Q: The target is a globin domain-containing protein from Rhabditida: ETNHFSFQVFDDVITTVEEKPADVSDACSRLTSVGKMHRTKVSGMDGSQFQQMEEPFLHMISEVLQDRYNDKAENLFRKFYQFCLKYILEGFNS

The starting binder is a nanobody: EVQLVESGGGLVQAGGSLRLSCAASGSIDDVIFIGWYRQAPGKQRVVVASILLGSLEYYSNSVKGRFTISRDNAKNTVYLQMNSLKPEDTAVYYCWLFNFDGEVYWGQGTQVTVSS

In silico complex, binder last:
């Protein structure tokens, strides 16, 4: 499901950094693999659908953060989504 | 390029407190992670505490309730308040940062020694 996909992306980055400090290439490779998996396993999907999930992702973050969700937090989580999306799309379009 | 300089380490008795500081040469406000790792002699470097996207704090189980991470964005400084210190906390503590360009920066570390 769409929200589950977004959580998996964040979990992969966070887990990689926590398990292997400073192994940024491994975190990026996991994101690329997510893109490749969706290309091969999700029928009918094109890359634009990953971009469309940014707003649902931010809505979920707003529910988690509640009163702590402000313009600054939104900007940082949006930038993080775009960071993850960059590597996912590299894998999807490969 | 970002330089990270830690300070505040030293020798302290068990049960004591220390506050570490990490001064960054650039903004710590616009980063994915900023935080602290530590490395005990002969061990791997492991996460102690971090701030994700300025909003979410993480603490390893061994330090929860005793350590507090905080930051002062105006000074580009992140802090680690270490209370109820134990000999097991003895290590070199490293400040680190992961930015939106996928770059990792480490400080040179500051020694913390907790005597029993």
């Amino acid at each position: 499901e769409t929200n589950h996909f977004s959580f998996q992306v964040f979990d992969d980055v966070i887990t990689t950094v926590e398990e292997k400090p400073a192994d940024v290439s491994d975190a990026c490779s996991r994101l690329t693999s997510v893109g490749k998996m969706h290309r091969t396993k999700v029928s009918g999907m094109d890359g634009s659908q990953f971009q469309q999930m940014e707003e649902p992702f931010l809505h979920m973050i707003s529910e988690v953060l509640q009163d702590r969700y402000n313009d600054k937090a939104e900007n940082l989580f949006r930038k993080f989504y775009q960071f993850c999306l960059k590597y996912i799309l590299e894998g999807f379009n490969s | 390029e970002v330089q990270l300089v830690e300070s505040g380490g030293g020798l302290v008795q068990a049960g004591g407190s220390l506050r570490l500081s990490c001064a960054a040469s650039g903004s710590i406000d616009d980063v994915i992670f900023i935080g602290w790792y530590r490395q005990a002699p002969g061990k791997q470097r492991v996460v102690v505490a971090s701030i994700l996207l300025g909003s979410l704090e993480y603490y390893s189980n061994s330090v929860k309730g005793r350590f507090t991470i905080s930051r002062d964005n105006a000074k580009n400084t992140v802090y680690l308040q270490m209370n109820s210190l134990k000999p097991e906390d003895t290590a070199v503590y490293y400040c680190w940062l992961f930015n939106f360009d996928g770059e990792v920066y480490w400080g040179q570390g500051t020694q913390v020694t907790v005597s029993s």

With each chain numbered sequentially, how does the nanobody sit?

A: All structures and binding outcomes here are computed, not measured. Binder I32, F33, L52, L53, F98 and F100 cover a hydrophobic, mostly helical surface comprising target I14, V17, V24, L76, F77, F80 and F83. Binder D29 and D30 form salt bridges with target K72 and K79, while framework Y37 and W106 rest on target P21.

Q: This design is the parent until a mutant outranks it. What does L56->I do, where the CDR2 leucine contacts target L65?

A: It is predicted to be tolerated. Isoleucine leaves L65 and only grazes target F77, suggesting that the original contact matters little.

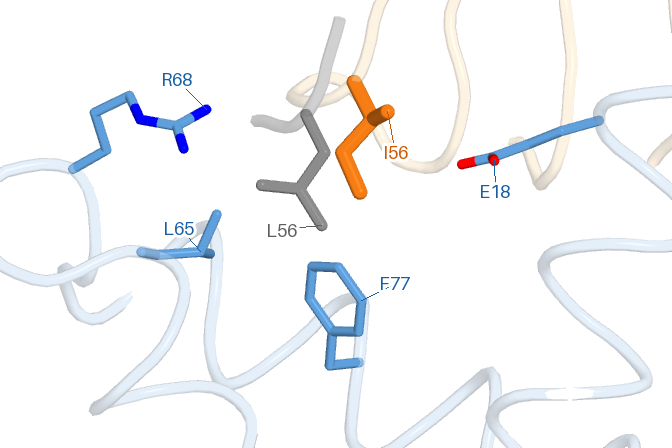
L56->I near target L65 and F77, with the old side chain gray, the new one orange and target residues blue. Only one of the repeated predictions is pictured each time, with dashes for its possible hydrogen bonds; some don't hold up in repeat predictions, and the text doesn't count them.

Q: In CDR3, F100 lies against target L76, K79 and F80. What about F100->W?

A: The modelled interaction is about unchanged. Tryptophan trades target L76 for F83, apparently an even exchange.

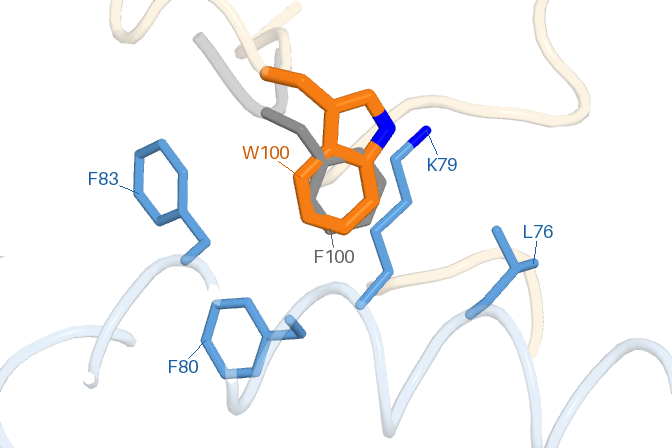
F100->W beside target L76, K79, F80 and F83.

Q: And L52->G + Y58->D + F100->W? In CDR2, L52 touches target I14 and Y58 touches target E18.

A: The calculation disfavors this mutant. Glycine loses I14, and aspartate puts a negative charge beside E18. Since F100->W alone is neutral, lost packing and repulsion are the likely costs.

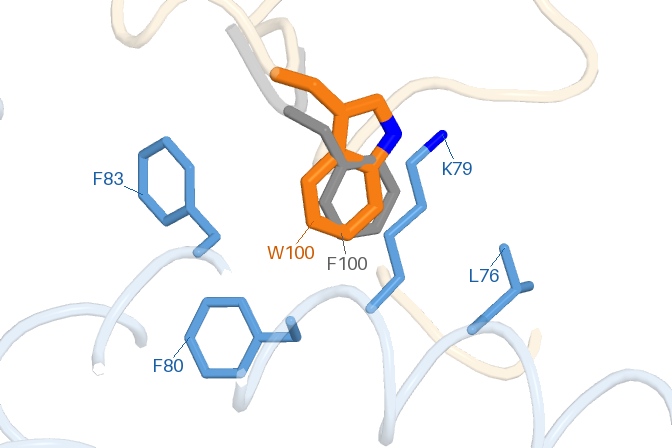
F100->W in the triple mutant, with target L76, K79, F80 and F83.

Q: What does L52->F alone do to that contact with target I14?

A: It is predicted to boost binding, and this mutant becomes the parent. The ring keeps I14 and reaches target F77 and F80, probably filling the hydrophobic surface better.

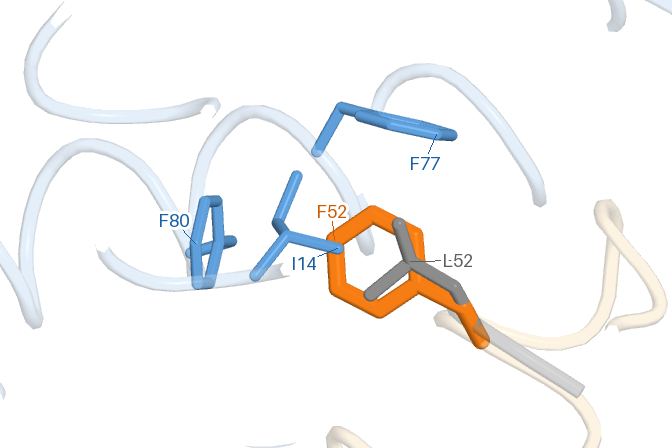
L52->F with target I14, F77 and F80.

Q: CDR2 S55 touches target L65, and its backbone hydrogen-bonds to target R68. How does S55->V fare?

A: It is predicted to be harmless. Valine keeps both contacts and adds target F77, without enough benefit to replace the parent.

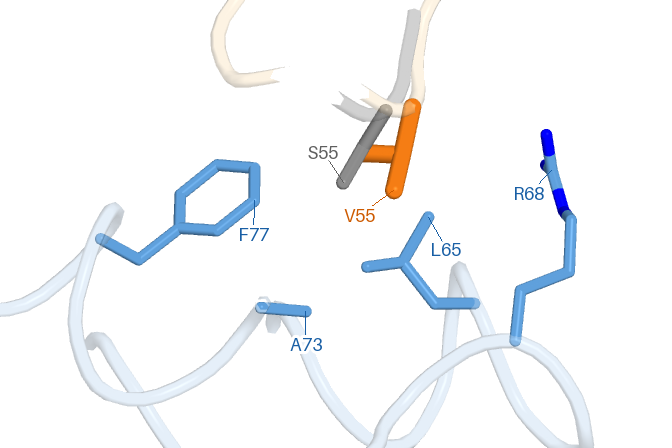
S55->V among target L65, R68, A73 and F77.

Q: What about S55->I + F100->L + D101->E, where CDR3 D101 only brushes target F83?

A: The modelled interaction gets weaker. Isoleucine adds packing on target R68 and F77, and glutamate changes little, but leucine loses target L76 and F80. That loss may be responsible, though no substitution is isolated.

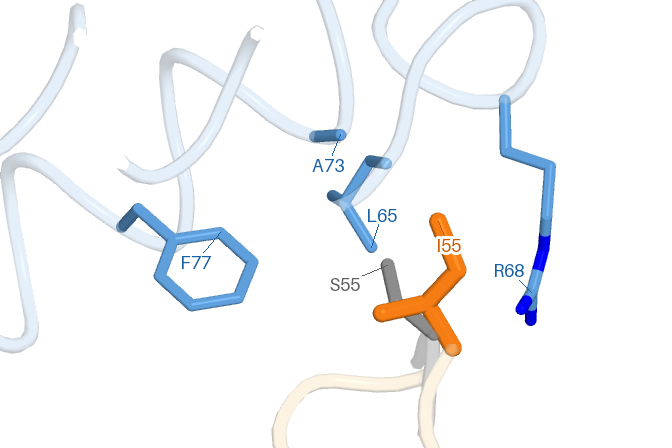
S55->I with target L65, R68, A73 and F77.

Q: CDR3 G102 hardly reaches target V24 and F83. What happens with G102->I?

A: It is predicted to be damaging. Isoleucine contacts target V24, F83 and Y87, but binder F98 loses F83. The branched side chain may disturb the loop.

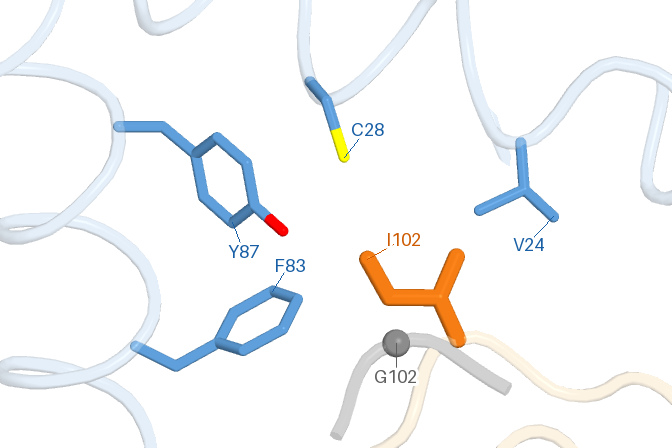
G102->I near target V24, F83 and Y87.

Q: How about Y58->R, replacing the tyrosine against target E18?

A: The calculation favors it, making this the new parent. Arginine keeps the packing and adds a salt bridge to E18, which also gains a hydrogen bond from binder S50. Charge complementarity is the likely reason, consistent with the earlier aspartate mutant.

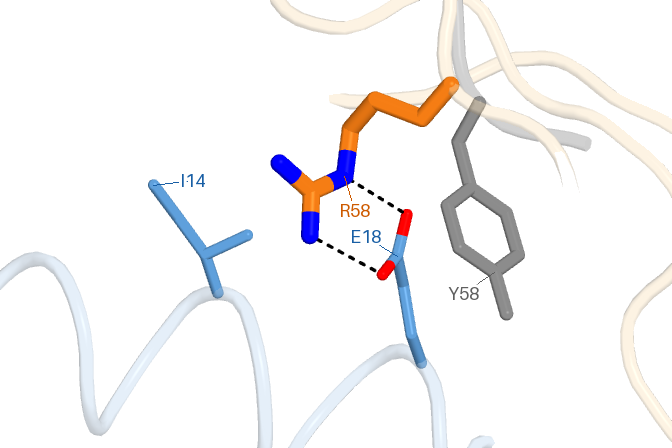
Y58->R with target I14 and E18.

Q: What of D101->N, at the residue skimming target F83?

A: It is predicted to be tolerated. Asparagine makes no lasting contact, so the charge here seems unimportant.

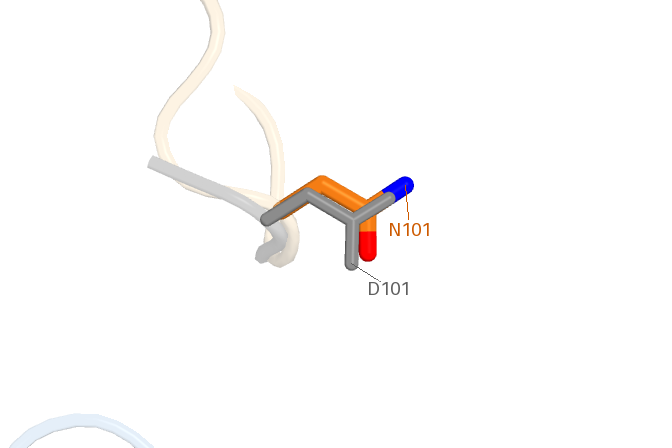
D101->N, with no target residue close enough to draw.

Q: CDR1 F33 contacts target I14, V17 and E18, and CDR2 L53 contacts target L76, F77 and F80. What does F33->S + L53->F + S55->V do?

A: It is predicted to diminish binding. Serine loses the ring's contacts, F53 swaps target L76 for I14, and binder F52 loses target F77 and F80. With S55->V neutral earlier, the other two are the likelier causes.

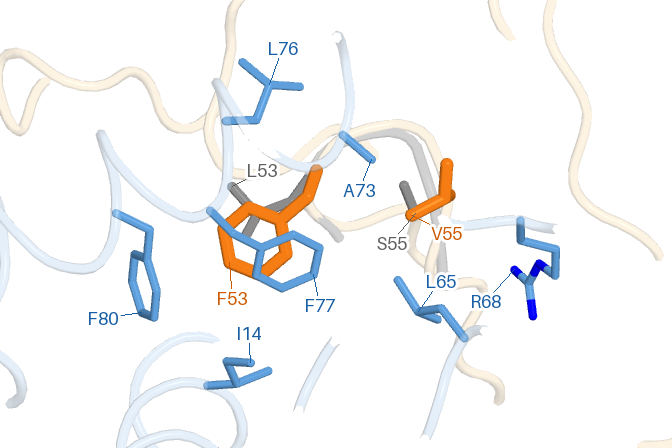
L53->F and S55->V near target I14, L65, L76, F77 and F80.

Q: And F33->Y + L56->Y + N99->P? Binder L56 still touches target L65, while CDR3 N99 has no regular partner.

A: This combination is predicted to be harmful. Y33 hydrogen-bonds to target E18 but loses target I14, and binder S50 loses its bond to E18. Neither Y56 nor P99 makes steady contact. Proline might also distort the loop, but the effects cannot be separated.

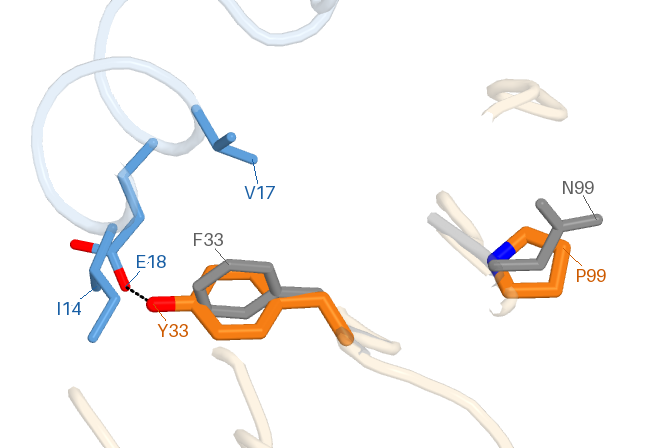
F33->Y and N99->P, with target I14, V17 and E18.

Q: What about L53->Y alone, at the leucine against target L76, F77 and F80?

A: The modelled interaction gets much weaker, and no reliable pose emerges. A larger ring bearing a hydroxyl probably fits this hydrophobic spot poorly.

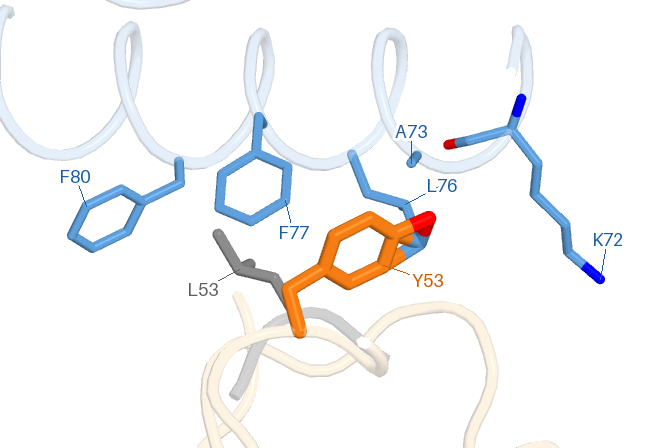
L53->Y near target L76, F77 and F80.

Q: And L53->Y + G54->F + V104->Y? CDR2 G54 grazes target L76, and CDR3 V104 grazes target P21 and V24.

A: It is strongly disfavored by the calculation, with the placement again uncertain. L53->Y alone does as much, so little can be said about the other two.

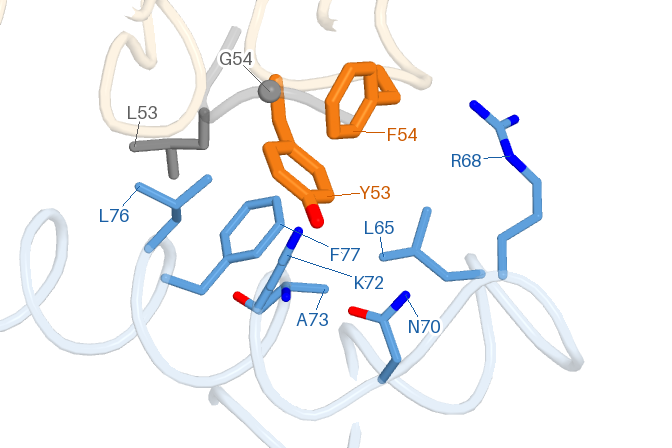
L53->Y and G54->F near target L65, R68, L76 and F77.

Q: In CDR1, D30 pairs with target K79 and I32 contacts target F80 and F83. How does D30->W + I32->W + L56->D fare, with L56 on target L65?

A: It is predicted to be severely damaging, leaving no trustworthy pose. Losing the salt bridge, crowding CDR1 and placing a charge near hydrophobic residues could each contribute.

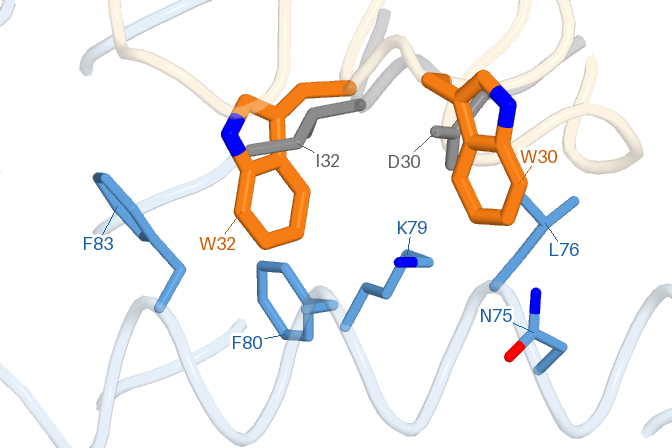
D30->W and I32->W near target K79, F80 and F83.

Q: What does L53->W do against target L76, F77 and F80?

A: Predicted binding falls sharply, and the nanobody cannot be placed with confidence. Together with the tyrosine and phenylalanine mutants, this suggests little room for an aromatic ring.

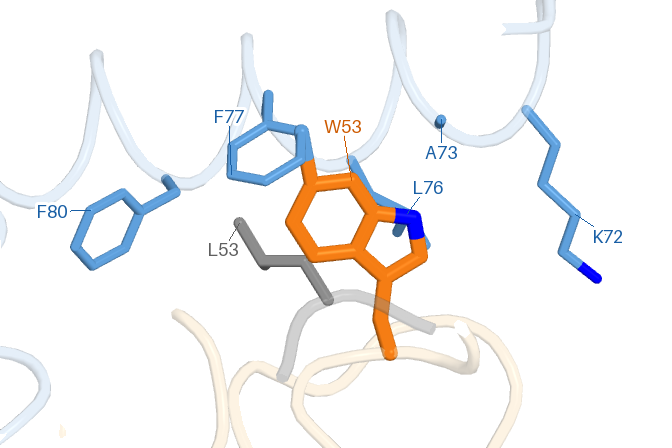
L53->W near target L76, F77 and F80.

Q: In CDR3, W96 contacts target V17 and P21, and F98 contacts target V17, V24 and F83. What about S55->V + W96->R + F98->L?

A: The modelled interaction gets stronger, and all three pass into the new parent. Arginine hydrogen-bonds to the backbone of target V17 and P21, leucine keeps target V17 and V24, and valine adds target F77. The hydrogen bonds plausibly help, since arginine suits exposed carbonyls, but neither CDR3 substitution is isolated.

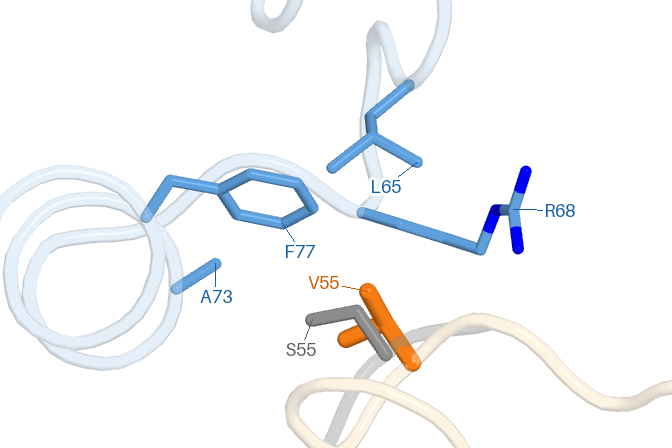
S55->V in the triple mutant, with target L65, R68, A73 and F77.

Q: CDR1 D29 packs against target K72 and forms a salt bridge with it. What does D29->W do?

A: It is predicted to be harmless. Tryptophan gives up the salt bridge but lies against target K72 and L76.

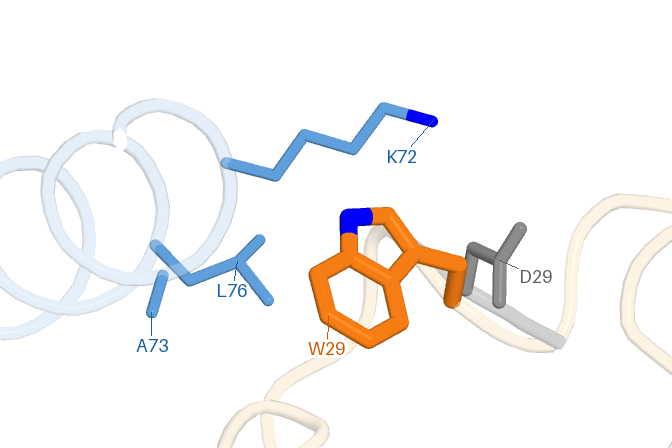
D29->W with target K72, A73 and L76.

Q: And S50->H + F100->Q + G102->F? CDR2 S50 bonds to target E18, F100 covers target L76, K79 and F80, and G102 skims target V24 and F83.

A: The calculation shows no clear preference, so the parent stays. Histidine keeps the bond, glutamine retains only K79, and F102 contacts target V24, F80 and F83. Binder D30 loses its salt bridge, and I32 its packing. Gains and losses may cancel.

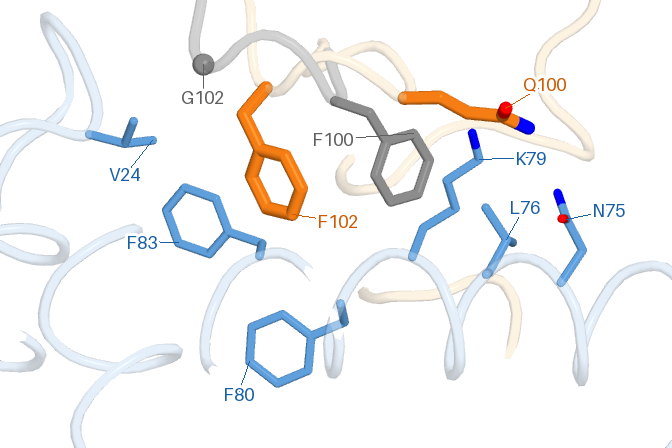
F100->Q and G102->F near target V24, K79, F80 and F83.

Q: What about D29->T, at the partner of target K72?

A: It is predicted to be tolerated. Threonine only brushes target L76, so with either replacement the salt bridge appears dispensable.

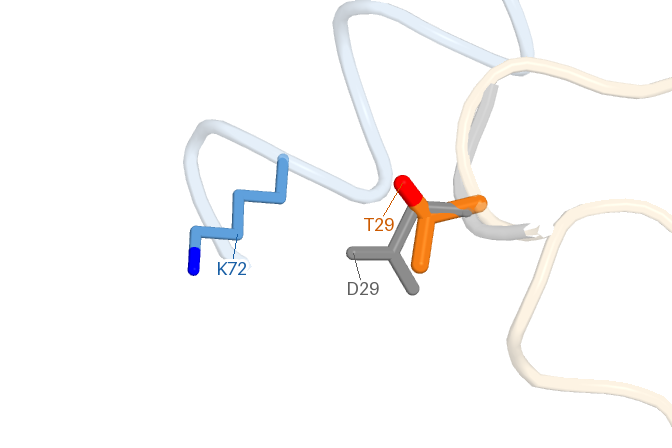
D29->T beside target K72.

Q: Which design is best overall?

A: The one carrying L52->F + S55->V + Y58->R + W96->R + F98->L, which is predicted to bind far better than the start, with a confidently modelled interface: EVQLVESGGGLVQAGGSLRLSCAASGSIDDVIFIGWYRQAPGKQRVVVASIFLGVLERYSNSVKGRFTISRDNAKNTVYLQMNSLKPEDTAVYYCRLLNFDGEVYWGQGTQVTVSS

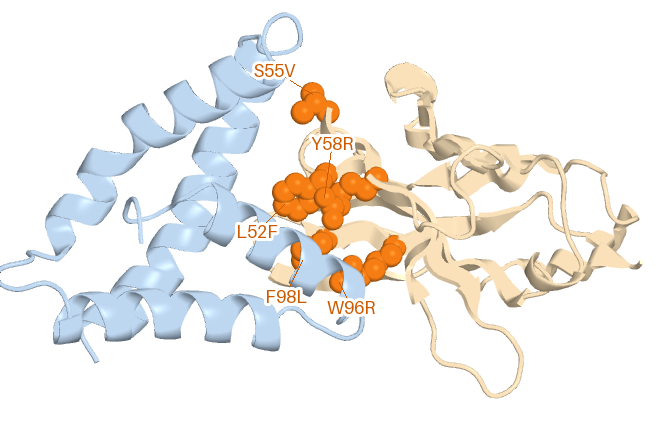
The final complex, with the target pale blue, the binder pale orange and the changed side chains as orange spheres.

Q: What does this target want from a binder?

A: The predictions favor hydrophobic coverage with well-placed polar partners. On the binder, that means leucine at 53 against target L76, F77 and F80, phenylalanine at 52 against target I14, and arginine at 58 paired with target E18. Arginine at 96, bonding to the target backbone, is favored in combination with L98 and V55. The best design also retains F33, I32 and an aromatic at 100, though their individual importance is less certain. Binder positions 29 and 101 accept some variation.

The predictions argue against tyrosine or tryptophan at 53 and isoleucine at 102. On evidence from combined substitutions, they also discourage an acid beside target E18 and stripping the side chains at binder positions 33 and 52.